The starting design was a 122-residue nanobody modelled against a Macro domain-containing protein from Sphingobacteriaceae. It sat across a target helix and a neighbouring strand that runs into a loop.

Target sequence: MMDSEDVIQVNTVGVMGKGIALQFKNEFAYNYSVYRKACLAGEFKVGNLLVVEDINLLLGERLIINFPTKTHWRLPSEYNYIEQGLLSLATFMVR

Starting nanobody sequence: QVQLQESGGGLVQAGGSLRLSCAAAGRDASIFEYGWFRQAPGKEREFVGTMFVPGGTTYYADSVKGRFIISRDNAKNTVYLQMNSLKPEDTAVYYCAAKAVYSTSTRPNIYWGQGTQVTVSS

Predicted complex (target, then binder):
């Protein structure tokens, strides 16, 4: 089903904040662990995607596409980060 | 391979309590979520509750909220389901489930126990 893929906007510092983002972090904790590890190692940067296969006991399997739109959770997204990420996403989706 | 072993099921009178245990065994894997499900005769398997391992956040089905409590022994890779104020409609086979990822893998899977029977008499 097309619902098995989720694109989430993230920062490259490795923080999923409060509210809805915190709930997503809890529901897909494996994705969060991979995302945070990549951020802390400096391996995940704007302009690239981090794609993780995860699963939730209620929601089932999800392909999570971590889309970096910010370099810090307190900062706004920047157009060139979004543009580069969209190109990467388009390449991934064709692949 | 992750293996789950449920225990603690049995026969209990309405209004009573039972505590189910689910021991997880399997080296080289990290568990990210535990869940409890149940299946009554002639019905589909139904969600009871889940616990996300980071932080210990729990969610419950409305039918058990306030009566059932999921807890975890951090030292033993064991999750519990404390069932209070039991009703005949709680009669079912109860299954433990876990989301786990092997250290050699990048893909989580769901693992299921064999189930334990809970029967609540009126």
């Amino acid at each position: 089903m097309m619902d098995s893929e989720d694109v989430i906007q993230v920062n490259t510092v490795g923080v999923m904040g409060k509210g809805i983002a915190l709930q997503f972090k809890n529901e897909f904790a494996y994705n969060y662990s991979v995302y945070r590890k990549a951020c802390l190692a400096g391996e995940f940067k704007v302009g690239n995607l981090l794609v993780v296969e995860d699963i939730n006991l209620l929601l089932g399997e999800r392909l999570i596409i971590n889309f970096p739109t910010k370099t810090h959770w307190r900062l706004p997204s920047e157009y060139n980060y979004i543009e580069q990420g969209l190109l990467s996403l388009a390449t991934f989706m064709v692949r | 391979q992750v293996q789950l072993q449920e225990s603690g099921g049995g026969l209990v009178q309405a209004g009573g309590s039972l505590r189910l245990s689910c021991a997880a065994a399997g080296r080289d894997a990290s568990i990210f979520e535990y869940g409890w499900f149940r299946q009554a005769p002639g019905k589909e398997r139904e969600f009871v509750g889940t616990m996300f391992v980071p932080g210990g956040t729990t969610y419950y089905a409305d039918s058990v909220k306030g009566r059932f409590i999921i807890s975890r022994d951090n030292a033993k890779n064991t999750v519990y389901l404390q069932m209070n104020s039991l009703k005949p409609e709680d009669t079912a086979v109860y299954y433990c489930a876990a989301k786990a990822v092997y250290s050699t893998s990048t893909r989580p899977n769901i693992y299921w126990g064999q189930g334990t029977q809970v029967t609540v008499s009126s």

Residues were numbered sequentially along each chain, without an antibody scheme. The binder's CDR1 and CDR2 met the helix between Asn26 and Tyr30, while CDR3 reached from Tyr30 across the strand at Glu53 to Ile55. The target's loop residue Leu57 lay against CDR1, CDR3 and framework Phe37, and its Leu58 against framework Phe47.

All structures and outcomes were computed, and none was confirmed by experiment. Each round changed the binder's best sequence so far, termed the parent sequence.

Round 1 combined E33N, T57Y, T106M and I110Q. Glu33 had hydrogen-bonded to the backbone of target Leu57, Thr57 had grazed Asn26, the Thr106 backbone had bonded to Tyr30, and Ile110 had rested on Ile55 and Leu57. Together these changes greatly weakened predicted binding. The variant could not be placed reliably, although a polar glutamine plausibly suited the two aliphatic target residues poorly.

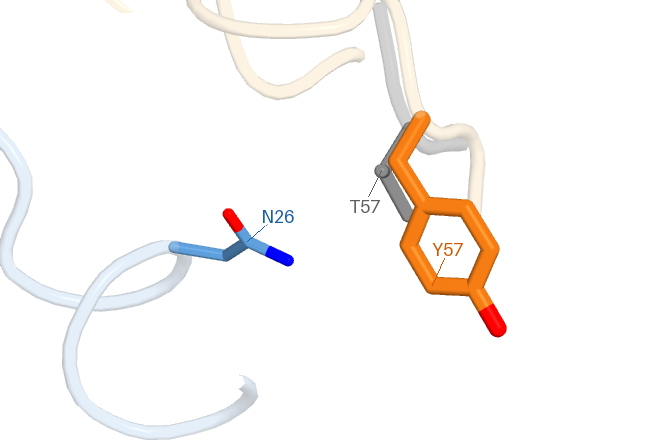
T57Y beside target Asn26, with the old side chain gray, the new one orange and target residues blue. Dashes in these pictures mark polar contacts in a single prediction; some don't hold up in repeat predictions, and the text doesn't count them.

Round 2 introduced F32W, G35L, K99R and R107L. Phe32 had lain on target Ala29 and Tyr30, Gly35 had skimmed Leu57, and Lys99 and Arg107 had formed salt bridges, the former with Asp54 and the latter with Glu53 and Glu61. Predicted affinity was severely compromised. No dependable pose emerged, and either added bulk or the lost charge at position 107 could have contributed.

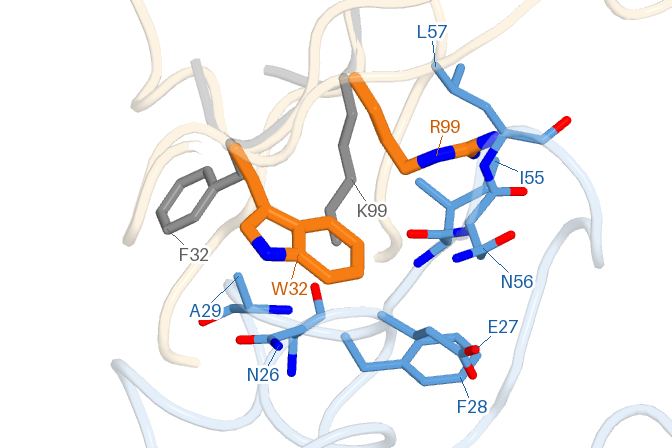
K99R and F32W near target Ala29, Ile55 and Leu57.

Round 3 paired Y59F with I110F. Tyr59 in CDR2 had no consistent target contact, whereas Ile110 in CDR3 sat against Ile55 and Leu57. Here the pair lowered predicted binding. The pose was uncertain, but an aromatic ring may have fitted badly in the space occupied by isoleucine.

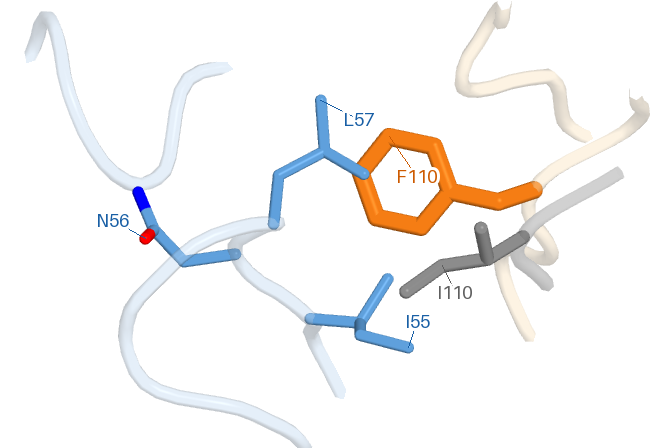
I110F beside target Ile55, Asn56 and Leu57.

Round 4 comprised E33V, G35S, F52L and S105I. Glu33 had bonded to the target's Leu57 backbone and Phe52 had covered Asn26 and Glu27, while Gly35 and Ser105 only brushed Leu57 and Tyr30, respectively. For this variant, the expected strength of binding shrank sharply. Its placement was unresolved, though valine could not have supplied the side-chain hydrogen bond at position 33.

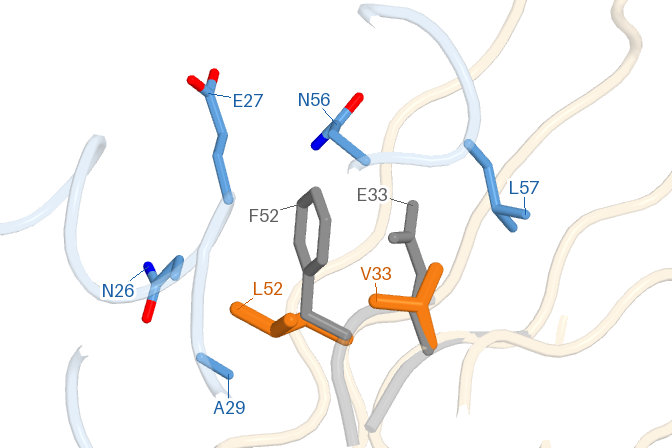
F52L and E33V near target Asn26, Glu27 and Leu57.

Round 5 tested A97S and R107I in CDR3, where Ala97 had touched target Leu57 and Arg107 had paired with Glu53 and Glu61. The prediction placed the variant below the parent sequence, without a credible pose. Both changes ran against the local chemistry, putting a hydroxyl beside a leucine and a hydrocarbon beside carboxylates.

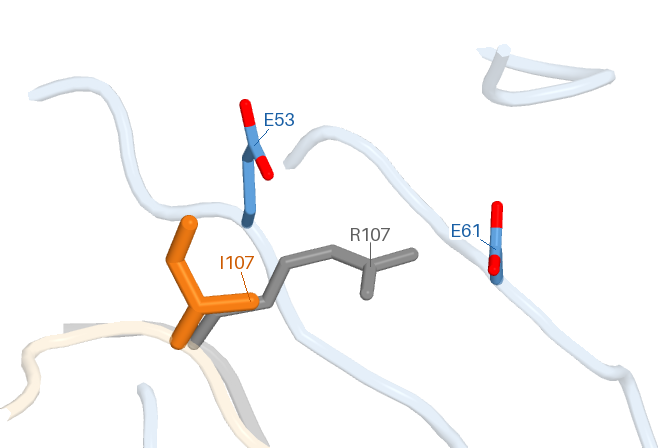
R107I with target Glu53 and Glu61.

Round 6 made the single change I110W, replacing the isoleucine that contacted target Ile55 and Leu57. This change weakened modelled binding. No firm pose was obtained, but the result suggested that the site had too little room for an indole ring, consistent with the phenylalanine in round 3.

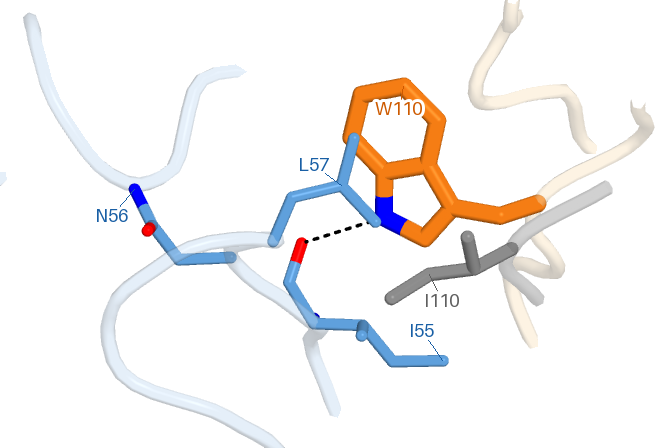
I110W beside target Ile55, Asn56 and Leu57.

Round 7 joined F52L and R107D. Phe52 had lain over Asn26 and Glu27 on the target helix, and Arg107 had engaged Glu53 and Glu61. With both introduced, computed affinity was heavily compromised. The binder had no settled position; repulsion between Asp107 and the glutamates was a likely factor, although it was not separated from F52L.

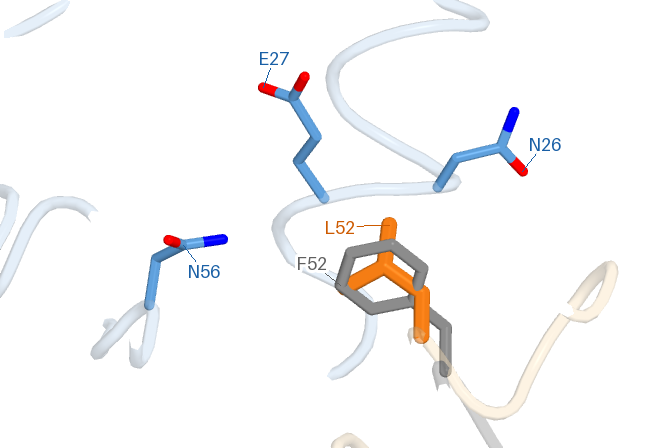
F52L near target Asn26, Glu27 and Asn56.

Round 8 brought together F32L, E33L, F52Y and I110V. The two phenylalanines had rested on the target helix, Glu33 had bonded to the Leu57 backbone, and Ile110 had met Ile55 and Leu57. Here the changes lowered predicted binding drastically. No trustworthy pose was found, but losing both the ring and the polar side chain from CDR1 may have been costly.

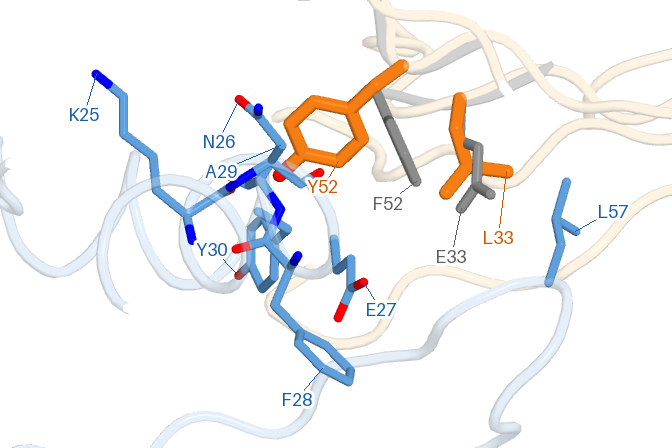
F52Y and E33L with target Lys25 to Tyr30 and Leu57.

Round 9 applied T57I, Y59R, V101F and I110L. Thr57 had grazed target Asn26, Tyr59 had lacked a regular partner, Val101 had leaned on Tyr30, and Ile110 on Ile55 and Leu57. Predicted binding strength shrank steeply for this variant. With no reliable pose, the contacts offered no explanation.

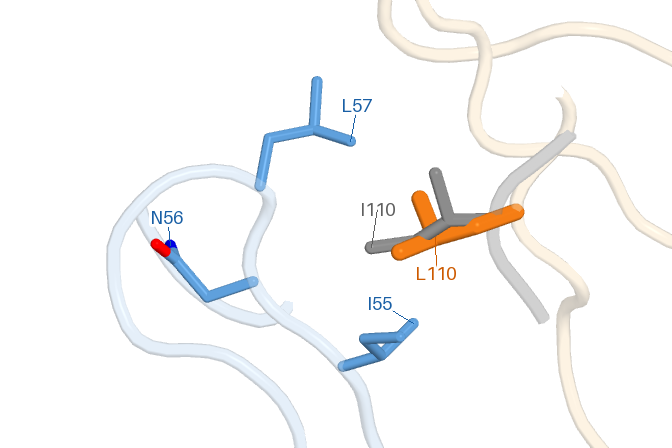
I110L beside target Ile55, Asn56 and Leu57.

Round 10 examined I110V alone, shortening the side chain that lay against target Ile55 and Leu57. The prediction placed it above the parent sequence, and it was carried forward. Val110 kept both contacts, although binder Ala97 lost its contact with Leu57. A smaller branched side chain may have let CDR3 settle more comfortably. The loss in round 8 therefore probably arose from the accompanying changes.

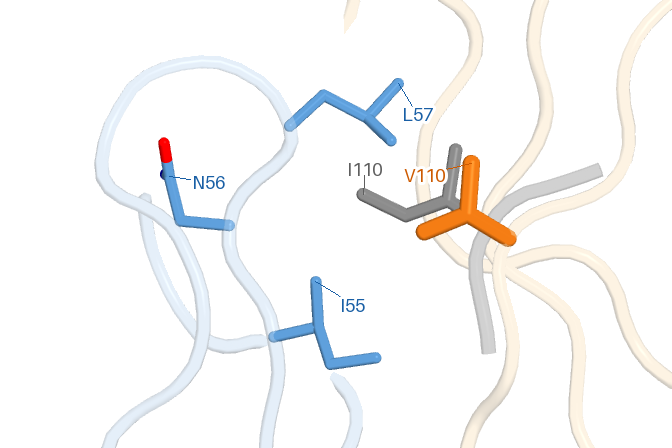
I110V beside target Ile55, Asn56 and Leu57.

Round 11 altered CDR1 with F32L and E33P. In the new parent sequence, Phe32 touched target Ala29, Tyr30 and Ser33, while Glu33 lay against Asn56 and Leu57 and retained its hydrogen bond. These changes markedly weakened predicted binding, leaving the pose undetermined. Leucine offered less flat surface to the helix, and proline would have removed the polar side chain and constrained the backbone.

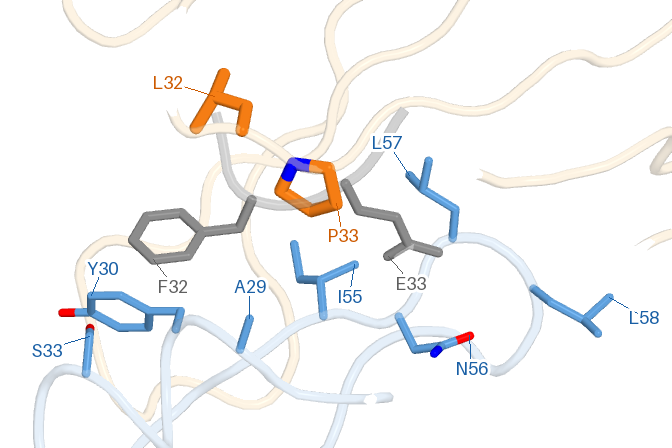
E33P and F32L near target Ala29, Tyr30, Ser33, Asn56 and Leu57.

Round 12 combined F52K and P108I. Phe52 had covered target Asn26 and Glu27, and Pro108 had nestled among Tyr30, Glu53, Asp54 and Ile55. Introduced together, they gave a predicted affinity that was compromised. Lys52 formed a salt bridge with Glu27 and binder Thr50 gained contact with Leu57, but Lys52 left Asn26, Ile108 left Glu53, and Glu33 lost its hydrogen bond. The new, probably exposed ion pair apparently did not offset those losses.

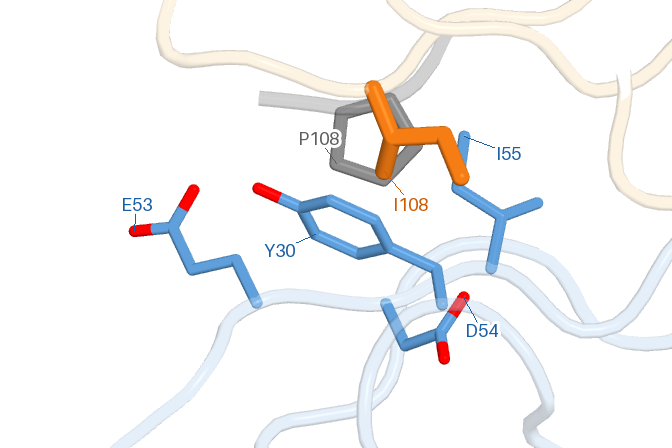
P108I among target Tyr30, Glu53, Asp54 and Ile55.

Round 13 tested V101K alone, at the CDR3 valine that rested on target Tyr30. Here the change lowered modelled binding substantially. No convincing pose remained, suggesting that a long, charged side chain could not replace compact nonpolar contact with the tyrosine ring.

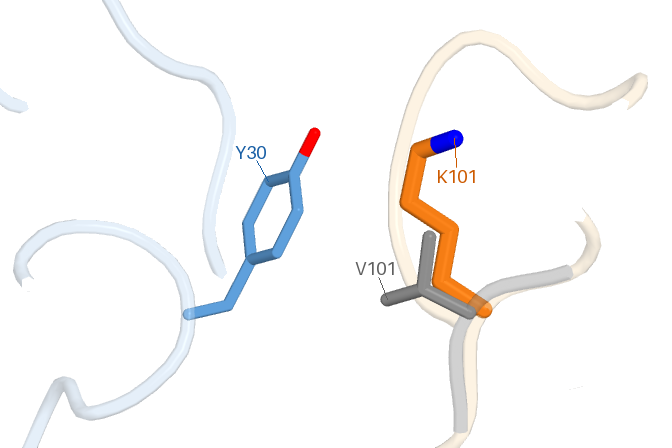
V101K beside target Tyr30.

Round 14 paired F32Y with K99V. Phe32 had touched target Ala29, Tyr30 and Ser33, while Lys99 had formed a salt bridge with Asp54 and both contacted Ile55 and bonded to its backbone. For this variant, predicted binding strength grew, and it became the parent sequence. Tyr32 kept the helix contacts, and Val99 traded the polar interactions for packing against Ile55 and Leu57. Elsewhere in the binder, Phe52 reached Asn56 and Ala97 regained Leu57, while Tyr59 lost a contact it had acquired with Leu58. Fuller nonpolar packing may have outweighed the salt bridge, although neither change was tested alone.

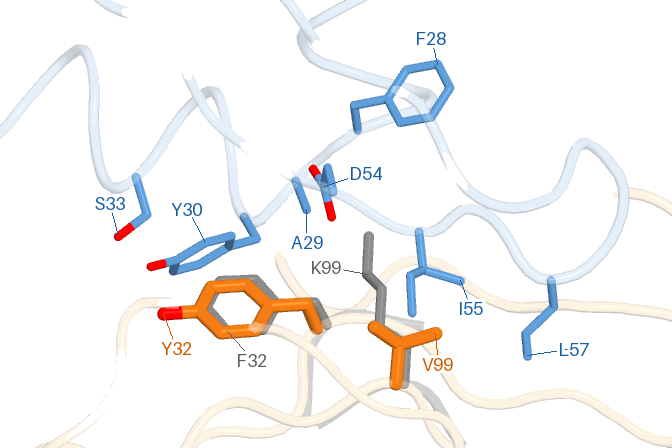
K99V and F32Y near target Ala29, Tyr30, Ser33, Asp54, Ile55 and Leu57.

Round 15 introduced E33Q, F52P, T57S and N109S. Glu33 had engaged target Asn56 and Leu57, Phe52 had covered Asn26, Glu27 and Asn56, and Thr57 and Asn109 had brushed Asn26 and Ile55, respectively. The prediction placed this variant above the parent sequence, and all four changes were retained. Gln33 preserved the contacts and the backbone hydrogen bond, Pro52 only skimmed Asn26 and Ala29, and both serines stayed peripheral. Binder Thr50 gained Leu57 as Pro54 lost Ala29. A neutral amide may have been cheaper to bury than a carboxylate, but the gain could not be assigned to one change.

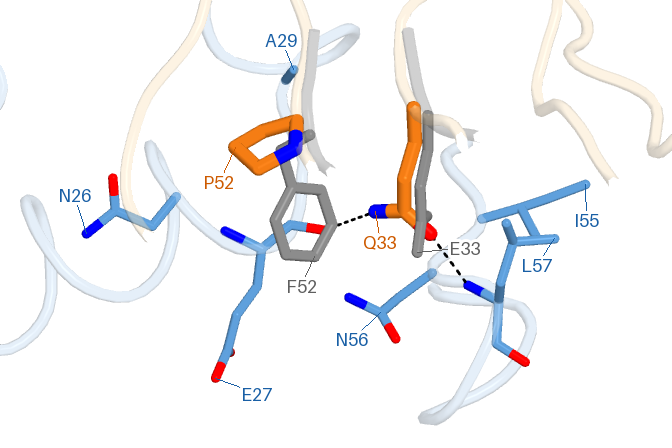
E33Q and F52P near target Asn26, Glu27, Ala29, Asn56 and Leu57.

Round 16 comprised G35D, P52V, V101L and P108A. Gly35 had lain just beside target Leu57, Pro52 had skimmed the helix, Val101 had rested on Tyr30, and Pro108 had spanned Tyr30 and the strand. The combination strongly weakened expected binding, and the variant could not be positioned with confidence. A charge beside Leu57 and the loss of proline's ring at position 108 were both plausible causes.

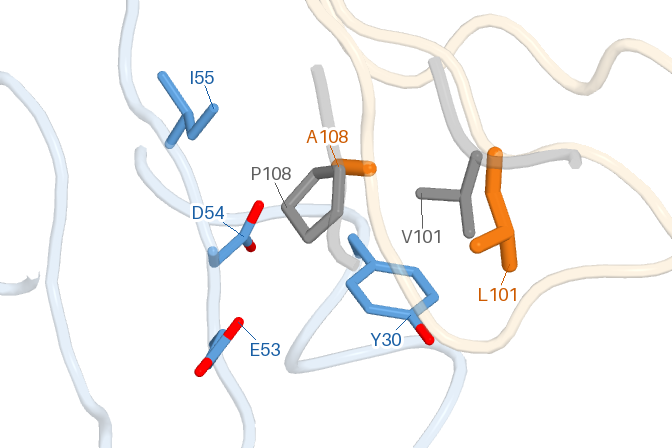
P108A and V101L with target Tyr30, Glu53, Asp54 and Ile55.

Round 17 made P52N and S109V, at residues that had only lightly touched the target, Pro52 at Asn26 and Ala29 and Ser109 at Ile55. Predicted affinity was essentially conserved, and the parent sequence was kept. Asn52 bonded to the Asn26 backbone, binder Pro54 recovered Ala29, and Val109 remained marginal. A hydrogen bond at this edge may have done little more than replace one with water.

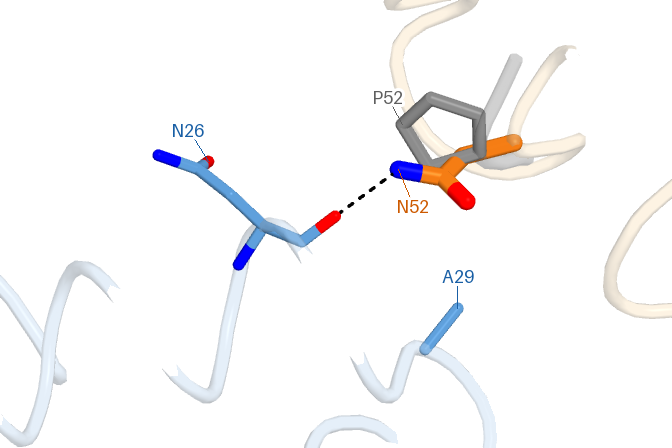
P52N near target Asn26 and Ala29.

Round 18 applied Y32P, G35R, R107H and S109Y. Tyr32 had lain on target Ala29, Tyr30 and Ser33, Arg107 had paired with Glu53, and Gly35 and Ser109 had grazed Leu57 and Ile55, respectively. Here the changes lowered computed binding severely. No reliable pose resulted; the variant had given up an aromatic ring and a dependable positive charge while adding bulk near Leu57.

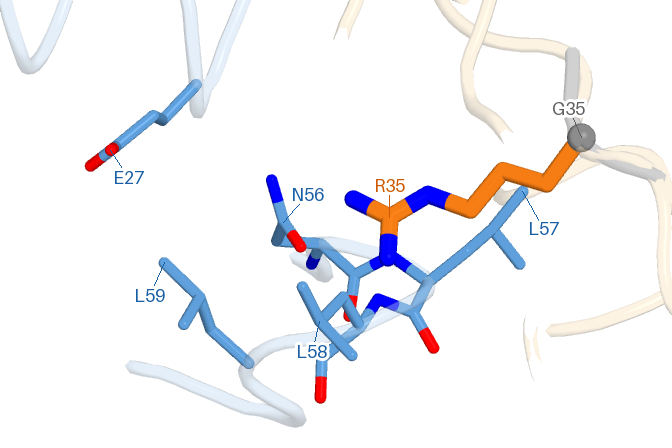
G35R near target Glu27, Asn56, Leu57, Leu58 and Leu59.

The best design overall came from round 15 and carried F32Y, E33Q, F52P, T57S, K99V, N109S and I110V. Its predicted binding was far better than that of the starting design, and its interface was modelled with moderate confidence.

Final nanobody sequence: QVQLQESGGGLVQAGGSLRLSCAAAGRDASIYQYGWFRQAPGKEREFVGTMPVPGGSTYYADSVKGRFIISRDNAKNTVYLQMNSLKPEDTAVYYCAAVAVYSTSTRPSVYWGQGTQVTVSS

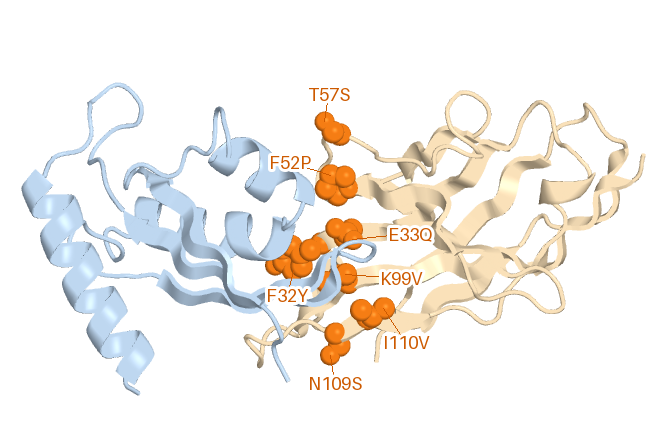
The final complex, with the target pale blue, the binder pale orange and side chains differing from the start shown as orange spheres.

The predictions favored a close nonpolar fit around the target's Ile55 and Leu57. Binder Val99 and Val110 contacted both, Phe37, Thr50 and Ala97 also met Leu57, and Phe47 covered Leu58. Position 33 appeared to need a side chain able to bond to the Leu57 backbone, which glutamine did without a charge. On the target helix, the favored arrangement was an aromatic ring at binder position 32, with Val101, Pro108 and the Thr106 backbone gathered around Tyr30. Arg107 supplied a positive partner for Glu53, whereas the salt bridge to Asp54 was dispensable and positions 52 and 109 tolerated some variety.

The clearest changes to avoid, each tested alone, were tryptophan at position 110 and lysine at position 101. Replacing Gly35, Arg107 or Pro108, removing the ring at position 32, or making position 33 nonpolar also always accompanied weaker predicted binding, although only in combination with other changes.